# Redesigning a two-helix minibinder against a MOFRL domain

The target is a MOFRL domain-containing protein from Pseudomonadota, and the site is chemically mixed. A greasy surface of leucine, alanine, phenylalanine and methionine side chains lies beside polar loops rich in serine, threonine and asparagine, with charged groups at the edges. A binder has to bury enough hydrophobic surface to hold on, yet still satisfy the polar and charged groups around it. Every structure and every outcome described here was computed; none was measured in the laboratory.

Target sequence: MLVVGVRLRGLGLETVIASAALSLEAAAAHSLSVGMDAIILSDSIEGEARDVGQVHAAIAREIALRDRPFTKPILLLSGGETTVTFGSAPYGRGGRNSTFLLSFALGIQGFHSIHALAADTDGIDGSQANAGAFADGASVMRMRAAGIDAKKKLLGHDSWAAFEAIGDLLTTGPTGTNVNDFRAVMLR

Starting binder sequence: MTRAEQRDRAWKKTKPIAKKAMKKERKKLKKKLKKMSEKALQTSIFNLAALMALFQLVEEDDQ

Computed backbone of the complex, before any changes:
Amino acid sequence: MLVVGVRLRGLGLETVIASAALSLEAAAAHSLSVGMDAIILSDSIEGEARDVGQVHAAIAREIALRDRPFTKPILLLSGGETTVTFGSAPYGRGGRNSTFLLSFALGIQGFHSIHALAADTDGIDGSQANAGAFADGASVMRMRAAGIDAKKKLLGHDSWAAFEAIGDLLTTGPTGTNVNDFRAVMLR
Amino acid sequence: MTRAEQRDRAWKKTKPIAKKAMKKERKKLKKKLKKMSEKALQTSIFNLAALMALFQLVEEDDQ
Repeated sequence: MLVVGVRLRGLGLETVIASAALSLEAAAAHSLSVGMDAIILSDSIEGEARDVGQVHAAIAREIALRDRPFTKPILLLSGGETTVTFGSAPYGRGGRNSTFLLSFALGIQGFHSIHALAADTDGIDGSQANAGAFADGASVMRMRAAGIDAKKKLLGHDSWAAFEAIGDLLTTGPTGTNVNDFRAVMLR
Repeated sequence: MTRAEQRDRAWKKTKPIAKKAMKKERKKLKKKLKKMSEKALQTSIFNLAALMALFQLVEEDDQ
């Protein structure tokens, strides 16, 4: 049973660094308190949200299929600011968290033991009436049943609408703060 | 109940619980940190509440 603790250091940027580490540490502690081990992957994962989603999906599939590098049940926690690069085409409603999560959802199709959320407290997602979304191994199937082509929505930067269509938005209203992205992947 | 209503109910239930938990965590770290910004605290509350909601929703789906 792995317990991951991240202790804060007394460094000069403690307030900003402390809130990111504290958020992930509190999440890990909650998971442990309800009987699920938690691993903090990192609080500083950056890069293109679509690619970060694919990497997280690959890790989740490996654990789901082979119990490595961690044994189920396990909660993976991830933080850090991702980016969304828009191409030359018009784009829809989607931010870095919904883009990450839709890319992730595509990568975990059929893995019904995988559940996830992605949230932040500001940004494109925070400018909407929500702060994130939930996904699982049936998300893409539910999107198809609702007439949504998940891959097309991802490529069209319209990931928010895809989660809205299946009722999986986390609705919180604008928050006015932007510390970092929060990502949780539950493997059972 | 719709999926959207289920998520909203879970959020409303878990947000005050997370608020209490994060204030407790902030207090525990007080001696090592001189000040935690209110924005950082609110961000942490929202993230923890979202995680608590995920656990609750997964439990409800299992039933």

The 63-residue binder was modelled as two helices joined by a loop. In helix 2, Leu51, Leu54, Phe55 and Val58 covered the target's hydrophobic surface, while Thr43, Ser44 and Asn47 lay nearer its polar loops. Helix 1 brought Arg3 and Arg7 close to the target's Asp168. Each mutant below was compared with the best design so far.

## Phe55Leu

Phe55, in helix 2 of the binder, was one of its most connected residues, touching the target's His30, Ser31, Val34, Met36 and Met186. The edit kept a hydrophobic side chain but removed the aromatic ring.

The mutant is predicted to diminish binding, so Phe55 was kept. The model gave no reliable placement for Leu55, so its new contacts are unknown. A likely reason is that leucine is smaller than phenylalanine and offers less surface to this group of target residues.

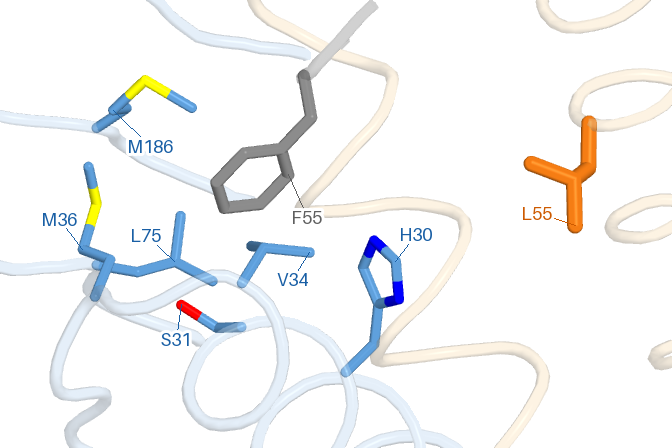
Close-up of Phe55Leu laid onto the earlier design's pose, with the old side chain in gray, the new one in orange, and target residues His30, Ser31, Val34, Met36, Leu75 and Met186 in blue. These views use one predicted model apiece and draw its polar contacts as dashes; the description keeps to bonds found in a majority of the models.

## Phe55Tyr

The same binder position was tried with tyrosine, which keeps the ring and adds a hydroxyl. Phe55 still had its contacts with the target's His30, Ser31, Val34, Met36 and Met186.

This edit is predicted to destabilize the complex, and the best design so far stayed as it was. Again the modelled position of the new residue was too uncertain to read contacts from. The added hydroxyl is polar and takes up space, which may suit this largely hydrophobic contact poorly. Keeping an aromatic ring was evidently not enough.

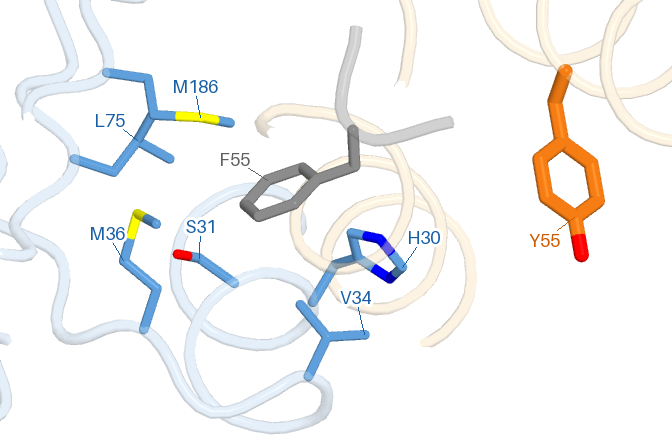
Close-up of Phe55Tyr laid onto the earlier design's pose, with target residues His30, Ser31, Val34, Met36, Leu75 and Met186.

## Arg7Glu

Arg7, in helix 1 of the binder, formed a salt bridge with the target's Asp168 and lay against its Phe134. Glutamate replaced the positive charge with a negative one.

The mutant came out behind in the prediction and was not carried forward. No dependable pose was available for Glu7. Charge offers a simple explanation: the salt bridge to Asp168 cannot form with glutamate, and two negative groups near each other would be expected to repel.

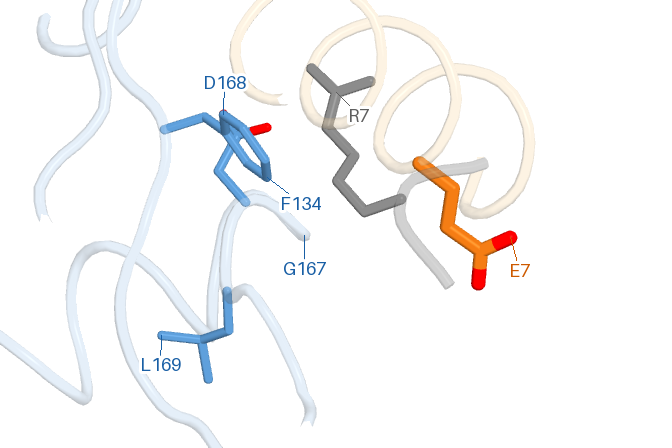
Close-up of Arg7Glu laid onto the earlier design's pose, with target residues Phe134, Gly167, Asp168 and Leu169.

## Leu51Pro

Leu51 sat within helix 2 and covered the target's Ala27, Leu75 and Phe182. Proline is also nonpolar, but it is a poor fit for the interior of a helix.

Predicted affinity decreased, and Leu51 remained in place. The model did not settle on a trustworthy arrangement for Pro51. The loss probably reflects strain on the helix as well as the smaller side chain, though the prediction cannot separate the two.

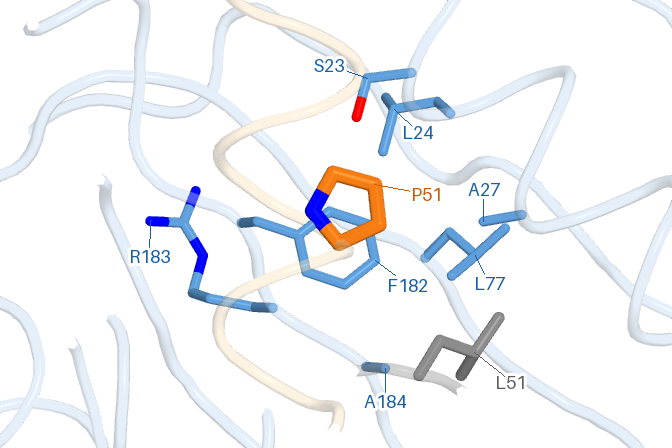
Close-up of Leu51Pro laid onto the earlier design's pose, with target residues Ser23, Leu24, Ala27, Leu77, Phe182, Arg183 and Ala184.

## Lys39Asn

Lys39, near the start of helix 2, touched only Thr177 in a polar loop of the target. The edit exchanged a long, charged side chain for a shorter, neutral one that can still hydrogen bond.

The mutant is predicted to improve binding, and Asn39 was carried forward. Its side chain hydrogen bonded to the backbone of the target's Asn178 and also lay against that residue. Elsewhere, the binder's Ala4, Phe46 and Ala50 gained contacts with the target's Gly167, Asp120 and Phe182, while Ser44 lost its contact with Ser23. A compact polar group may simply suit this polar loop better than lysine.

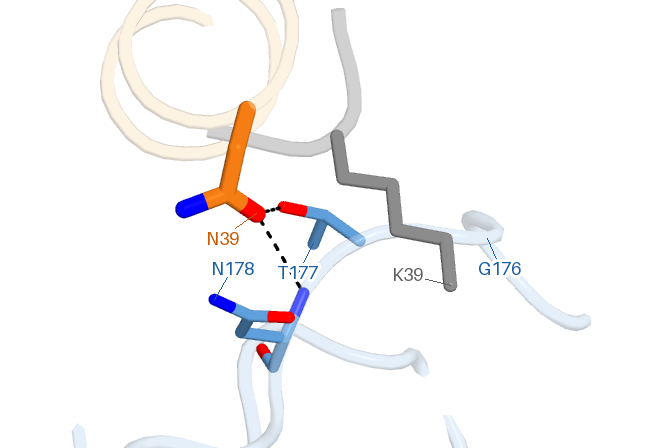
Close-up of Lys39Asn, with target residues Gly176, Thr177 and Asn178.

## Leu54Ile

Leu54 in helix 2 faced the middle of the hydrophobic surface, touching the target's Ala116, Leu117, Phe134 and Met186. Isoleucine has the same number of atoms, but branches closer to the backbone.

Even this conservative edit is predicted to impair binding, so leucine stayed. The contacts of Ile54 could not be assigned with confidence. Since size and polarity hardly changed, the difference in side-chain shape is the likeliest cause.

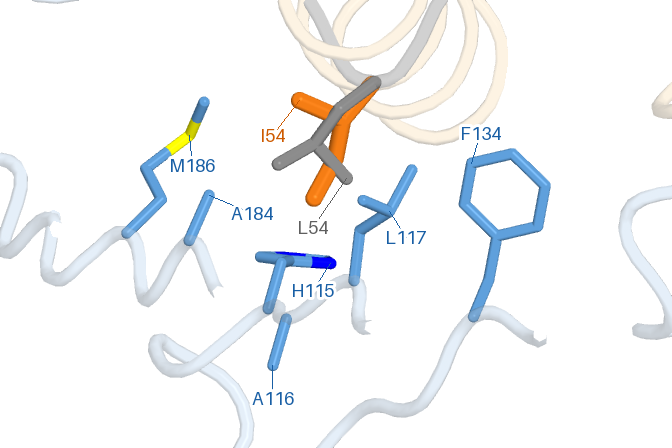
Close-up of Leu54Ile, with target residues His115, Ala116, Leu117, Phe134, Ala184 and Met186.

## Arg7Ser

Arg7 was tested again, this time with a small, neutral replacement. In the best design so far it kept its salt bridge with the target's Asp168 and touched both Asp168 and Phe134.

The serine mutant is predicted to destabilize the complex, and Arg7 was retained. Ser7 had no clearly defined pose. Serine brings no negative charge, so repulsion cannot be the explanation here; losing arginine's positive charge and length probably matters in itself.

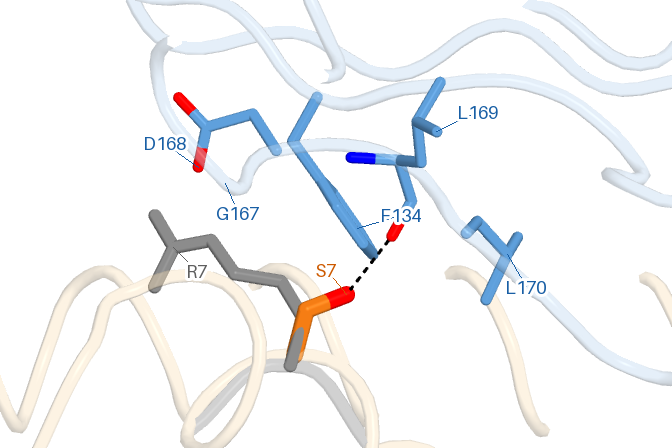
Close-up of Arg7Ser, with target residues Phe134, Gly167, Asp168, Leu169 and Leu170.

## Asn47Tyr

Asn47, in helix 2, hydrogen bonded through its side chain to the backbone of the target's Ser23 and touched Phe182. Tyrosine offered a much larger, aromatic side chain.

Predicted binding was essentially unchanged, and the edit was not carried forward. Tyr47 reached more of the target, touching Ser23, Leu24, Thr121 and Phe182 and hydrogen bonding to Asn180. The binder's Ser44 also made a backbone hydrogen bond to Ser23. The extra contacts may have been offset by the cost of fitting a bulky group, but the contacts alone do not show this.

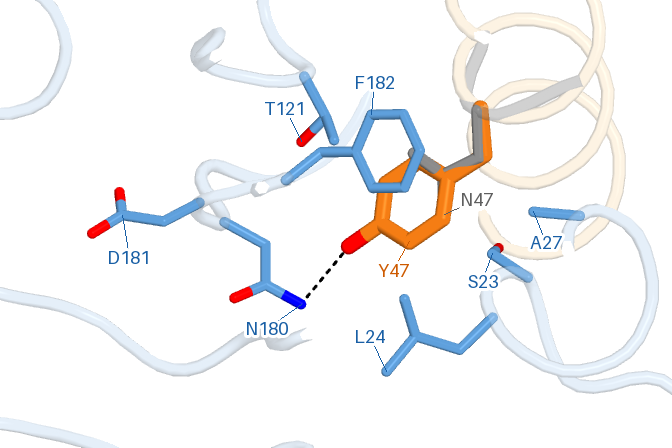
Close-up of Asn47Tyr, with target residues Ser23, Leu24, Ala27, Thr121, Asn180, Asp181 and Phe182.

## Asn47Ser

The next edit went the other way in size, replacing Asn47 with serine. The starting point was the same: a hydrogen bond to the backbone of the target's Ser23 and contact with Phe182.

This mutant is predicted to boost binding by a large margin, and Ser47 became part of the best design so far. Yet the modelled interface looked slightly poorer: Ser47 kept the contact with Phe182, but the hydrogen bond to Ser23 was no longer seen. A smaller side chain may fit more easily here, but the listed contacts do not explain so large a gain.

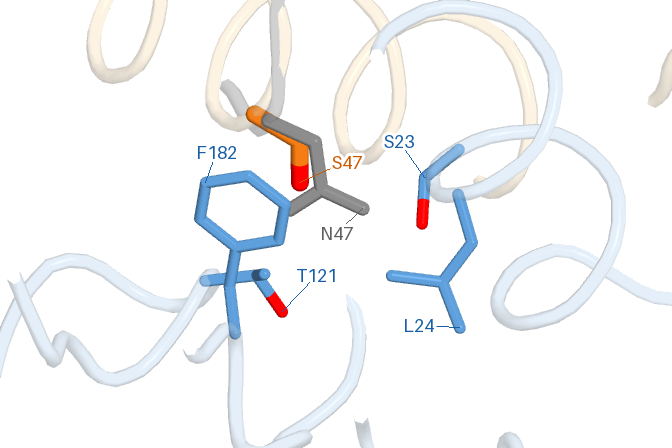
Close-up of Asn47Ser, with target residues Ser23, Leu24, Thr121 and Phe182.

## Val58Ile

Val58, toward the end of helix 2, touched the target's His115, Met186 and Arg188. Isoleucine added a single carbon to a side chain that was already hydrophobic.

The mutant came out behind in the prediction, so Val58 stayed. Ile58 still met His115 and Met186 but lost Arg188. Nearby, the binder's Leu54 lost Met186, and Phe55 exchanged the target's Met36 for Leu75. The added bulk may have disturbed the neighboring contacts.

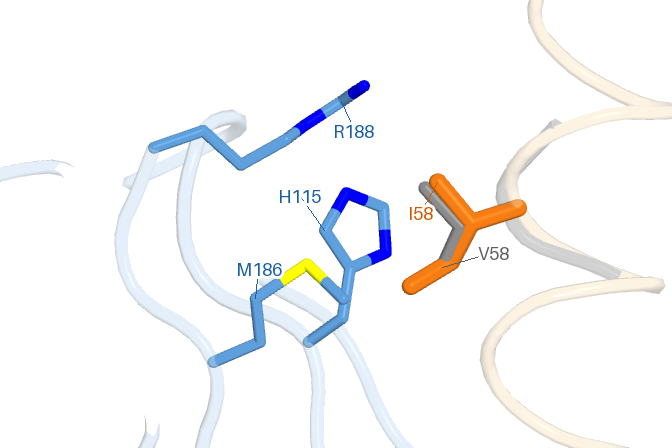
Close-up of Val58Ile, with target residues His115, Met186 and Arg188.

## Phe55Asn

Phe55 came up once more, now with asparagine, a smaller and polar side chain. The phenylalanine still touched the target's His30, Ser31, Val34, Met36 and Met186.

Predicted affinity decreased sharply, and the edit was dropped. The model could not place Asn55 securely. The edit removed both the ring and the hydrophobic character, which plausibly explains the heavy loss.

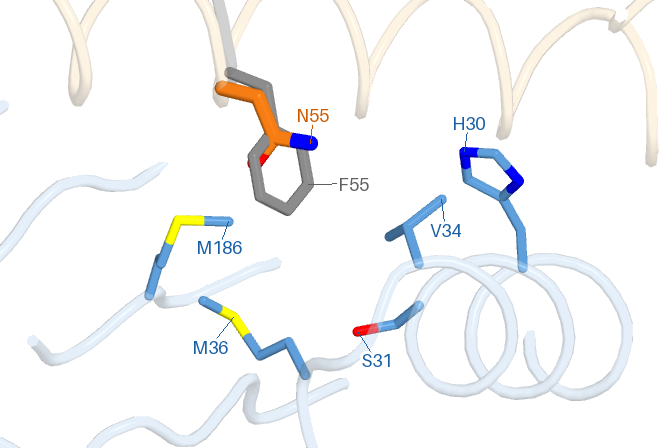
Close-up of Phe55Asn, with target residues His30, Ser31, Val34, Met36 and Met186.

## Thr43Gln

Thr43, in helix 2, hydrogen bonded to the target's Thr177 and touched Thr121. Glutamine is also polar, but longer and more flexible.

The mutant is predicted to diminish binding severely, and Thr43 was kept. Gln43 touched Thr177 but had neither the hydrogen bond nor the contact with Thr121. Those losses fit the direction of the result, though perhaps not its full size.

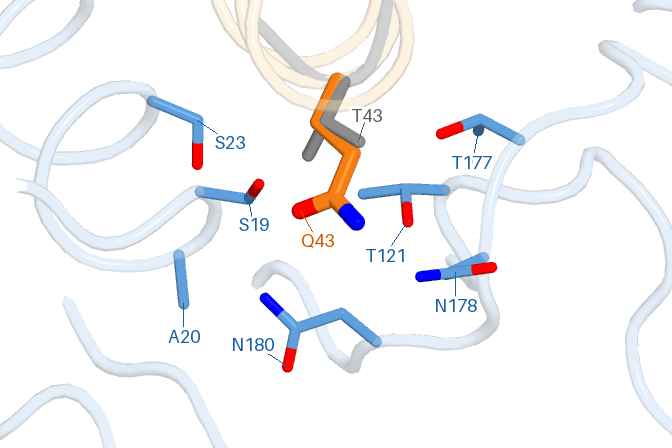
Close-up of Thr43Gln, with target residues Ser19, Ala20, Ser23, Thr121, Thr177, Asn178 and Asn180.

## Met36Pro

The binder's own Met36 sat in the loop between its helices and touched the target's Leu22. Proline is shorter and restricts the backbone.

The edit is predicted to stabilize the complex, and Pro36 was carried forward. It kept the contact with Leu22, which the binder's Met22 and Ser44 now touched as well, while Ala50 lost Phe182. A stiffer loop could help hold the two helices ready for binding, although this is an inference.

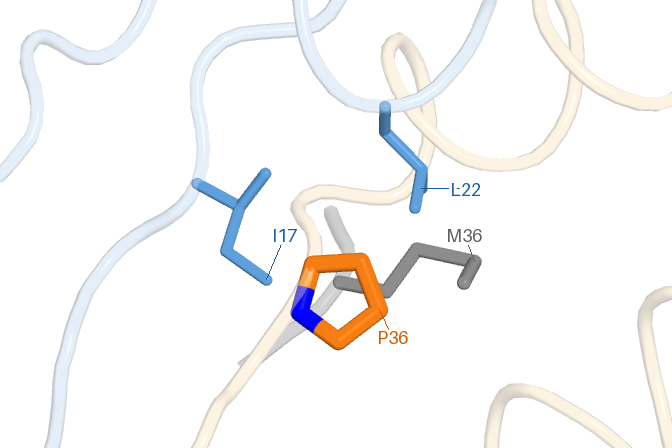
Close-up of Met36Pro, with target residues Ile17 and Leu22.

## Thr43Gln, second test

The earlier glutamine edit was repeated in the best design so far, which now contained Pro36. Here Thr43 touched the target's Ser19 and Thr121.

This time the prediction showed no meaningful change, and Thr43 stayed. Gln43 hydrogen bonded to Ser19, Thr121 and the backbone of Asn178, and also touched Thr177. The binder's Asn39 switched its hydrogen bond from the side chain of Asn178 to its backbone. The richer contacts may explain why glutamine was tolerated here, but they brought no predicted gain.

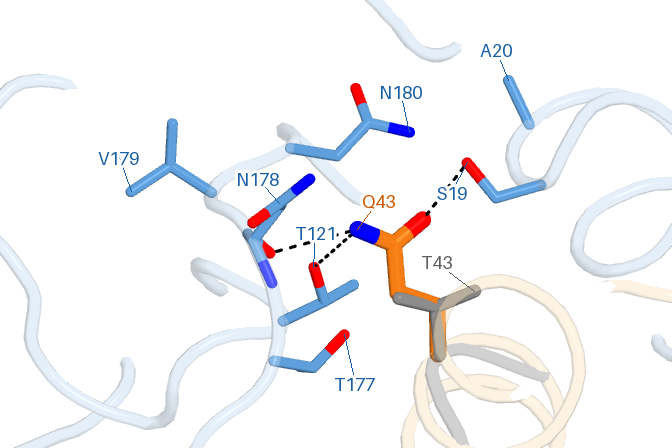
Close-up of the second Thr43Gln test, with target residues Ser19, Ala20, Thr121, Thr177, Asn178, Val179 and Asn180.

## Ser44Ala

Ser44, in helix 2, touched the target's Leu22 and used its side chain to hydrogen bond to the backbone of Ser23. Alanine removed the hydroxyl.

Predicted binding held level, and the edit was not adopted. Ala44 still touched Leu22, and its backbone made a hydrogen bond to Ser23. The binder's Thr43 also formed a backbone hydrogen bond to Ser23, and Ser47 touched that residue. These replacement contacts may have made up for the lost hydroxyl.

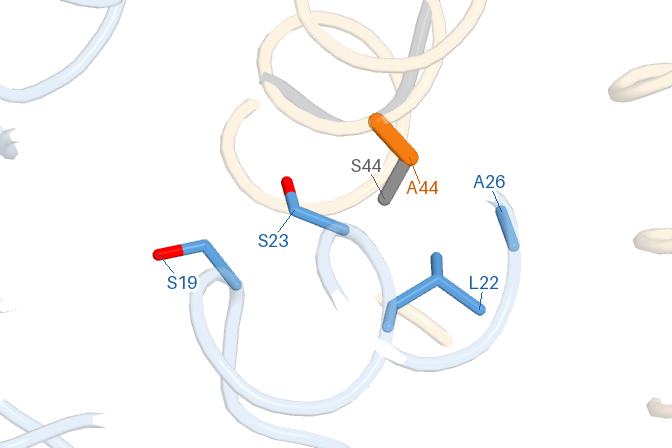
Close-up of Ser44Ala, with target residues Ser19, Leu22, Ser23 and Ala26.

## The best design overall

The best design combined Lys39Asn, Asn47Ser and Met36Pro, and its predicted affinity was far above that of the starting binder. In its confidently modelled interface, Asn39 met the target's Asn178, Ser47 hydrogen bonded to Ser23 and touched Phe182, and Pro36 rested against Leu22. The contacts of Arg7, Leu51, Leu54, Phe55 and Val58 remained in place.

Final binder sequence: MTRAEQRDRAWKKTKPIAKKAMKKERKKLKKKLKKPSENALQTSIFSLAALMALFQLVEEDDQ

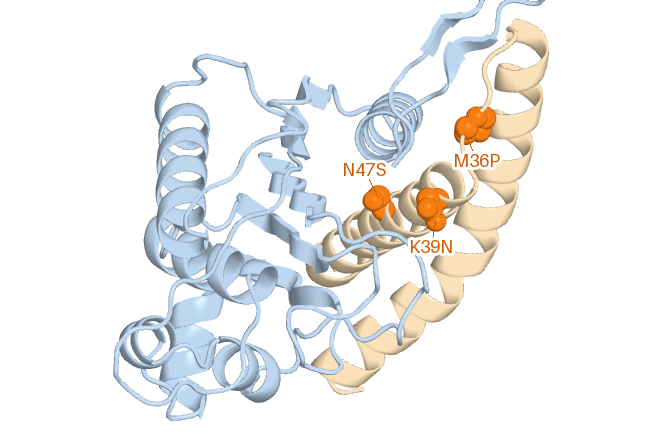
The whole final complex, with the target in pale blue, the binder in pale orange, and the side chains that differ from the start shown as orange spheres.

## What this target wants from a binder

The predictions favor a hydrophobic face on helix 2 with closely matched shapes. Position 55 needs phenylalanine: leucine, tyrosine and asparagine all came out behind. Leucine is favored at 54 over isoleucine, and valine at 58 over isoleucine, so hydrophobicity alone is not enough. Leucine is also favored at 51, where proline was the only alternative tried.

In helix 1, position 7 calls for a long, positively charged side chain to meet the target's Asp168. Both the reversed charge of glutamate and the short, neutral serine were predicted to weaken binding.

Near the polar loops, compact side chains did well. Asparagine is favored over lysine at 39, and serine over asparagine at 47, where a large tyrosine gained contacts without a predicted benefit. Position 44 accepted serine or alanine about equally. Threonine is the safer choice at 43, since glutamine was strongly unfavorable in one background and neutral in another; Pro36 was the difference between those backgrounds, but why it mattered is unresolved.

Proline is favored in the loop at 36 but not within the helix at 51. The designs to avoid are those that put polar groups at 55, lose the positive charge at 7, or add bulk at 58. A longer list of contacts did not reliably mean stronger predicted binding.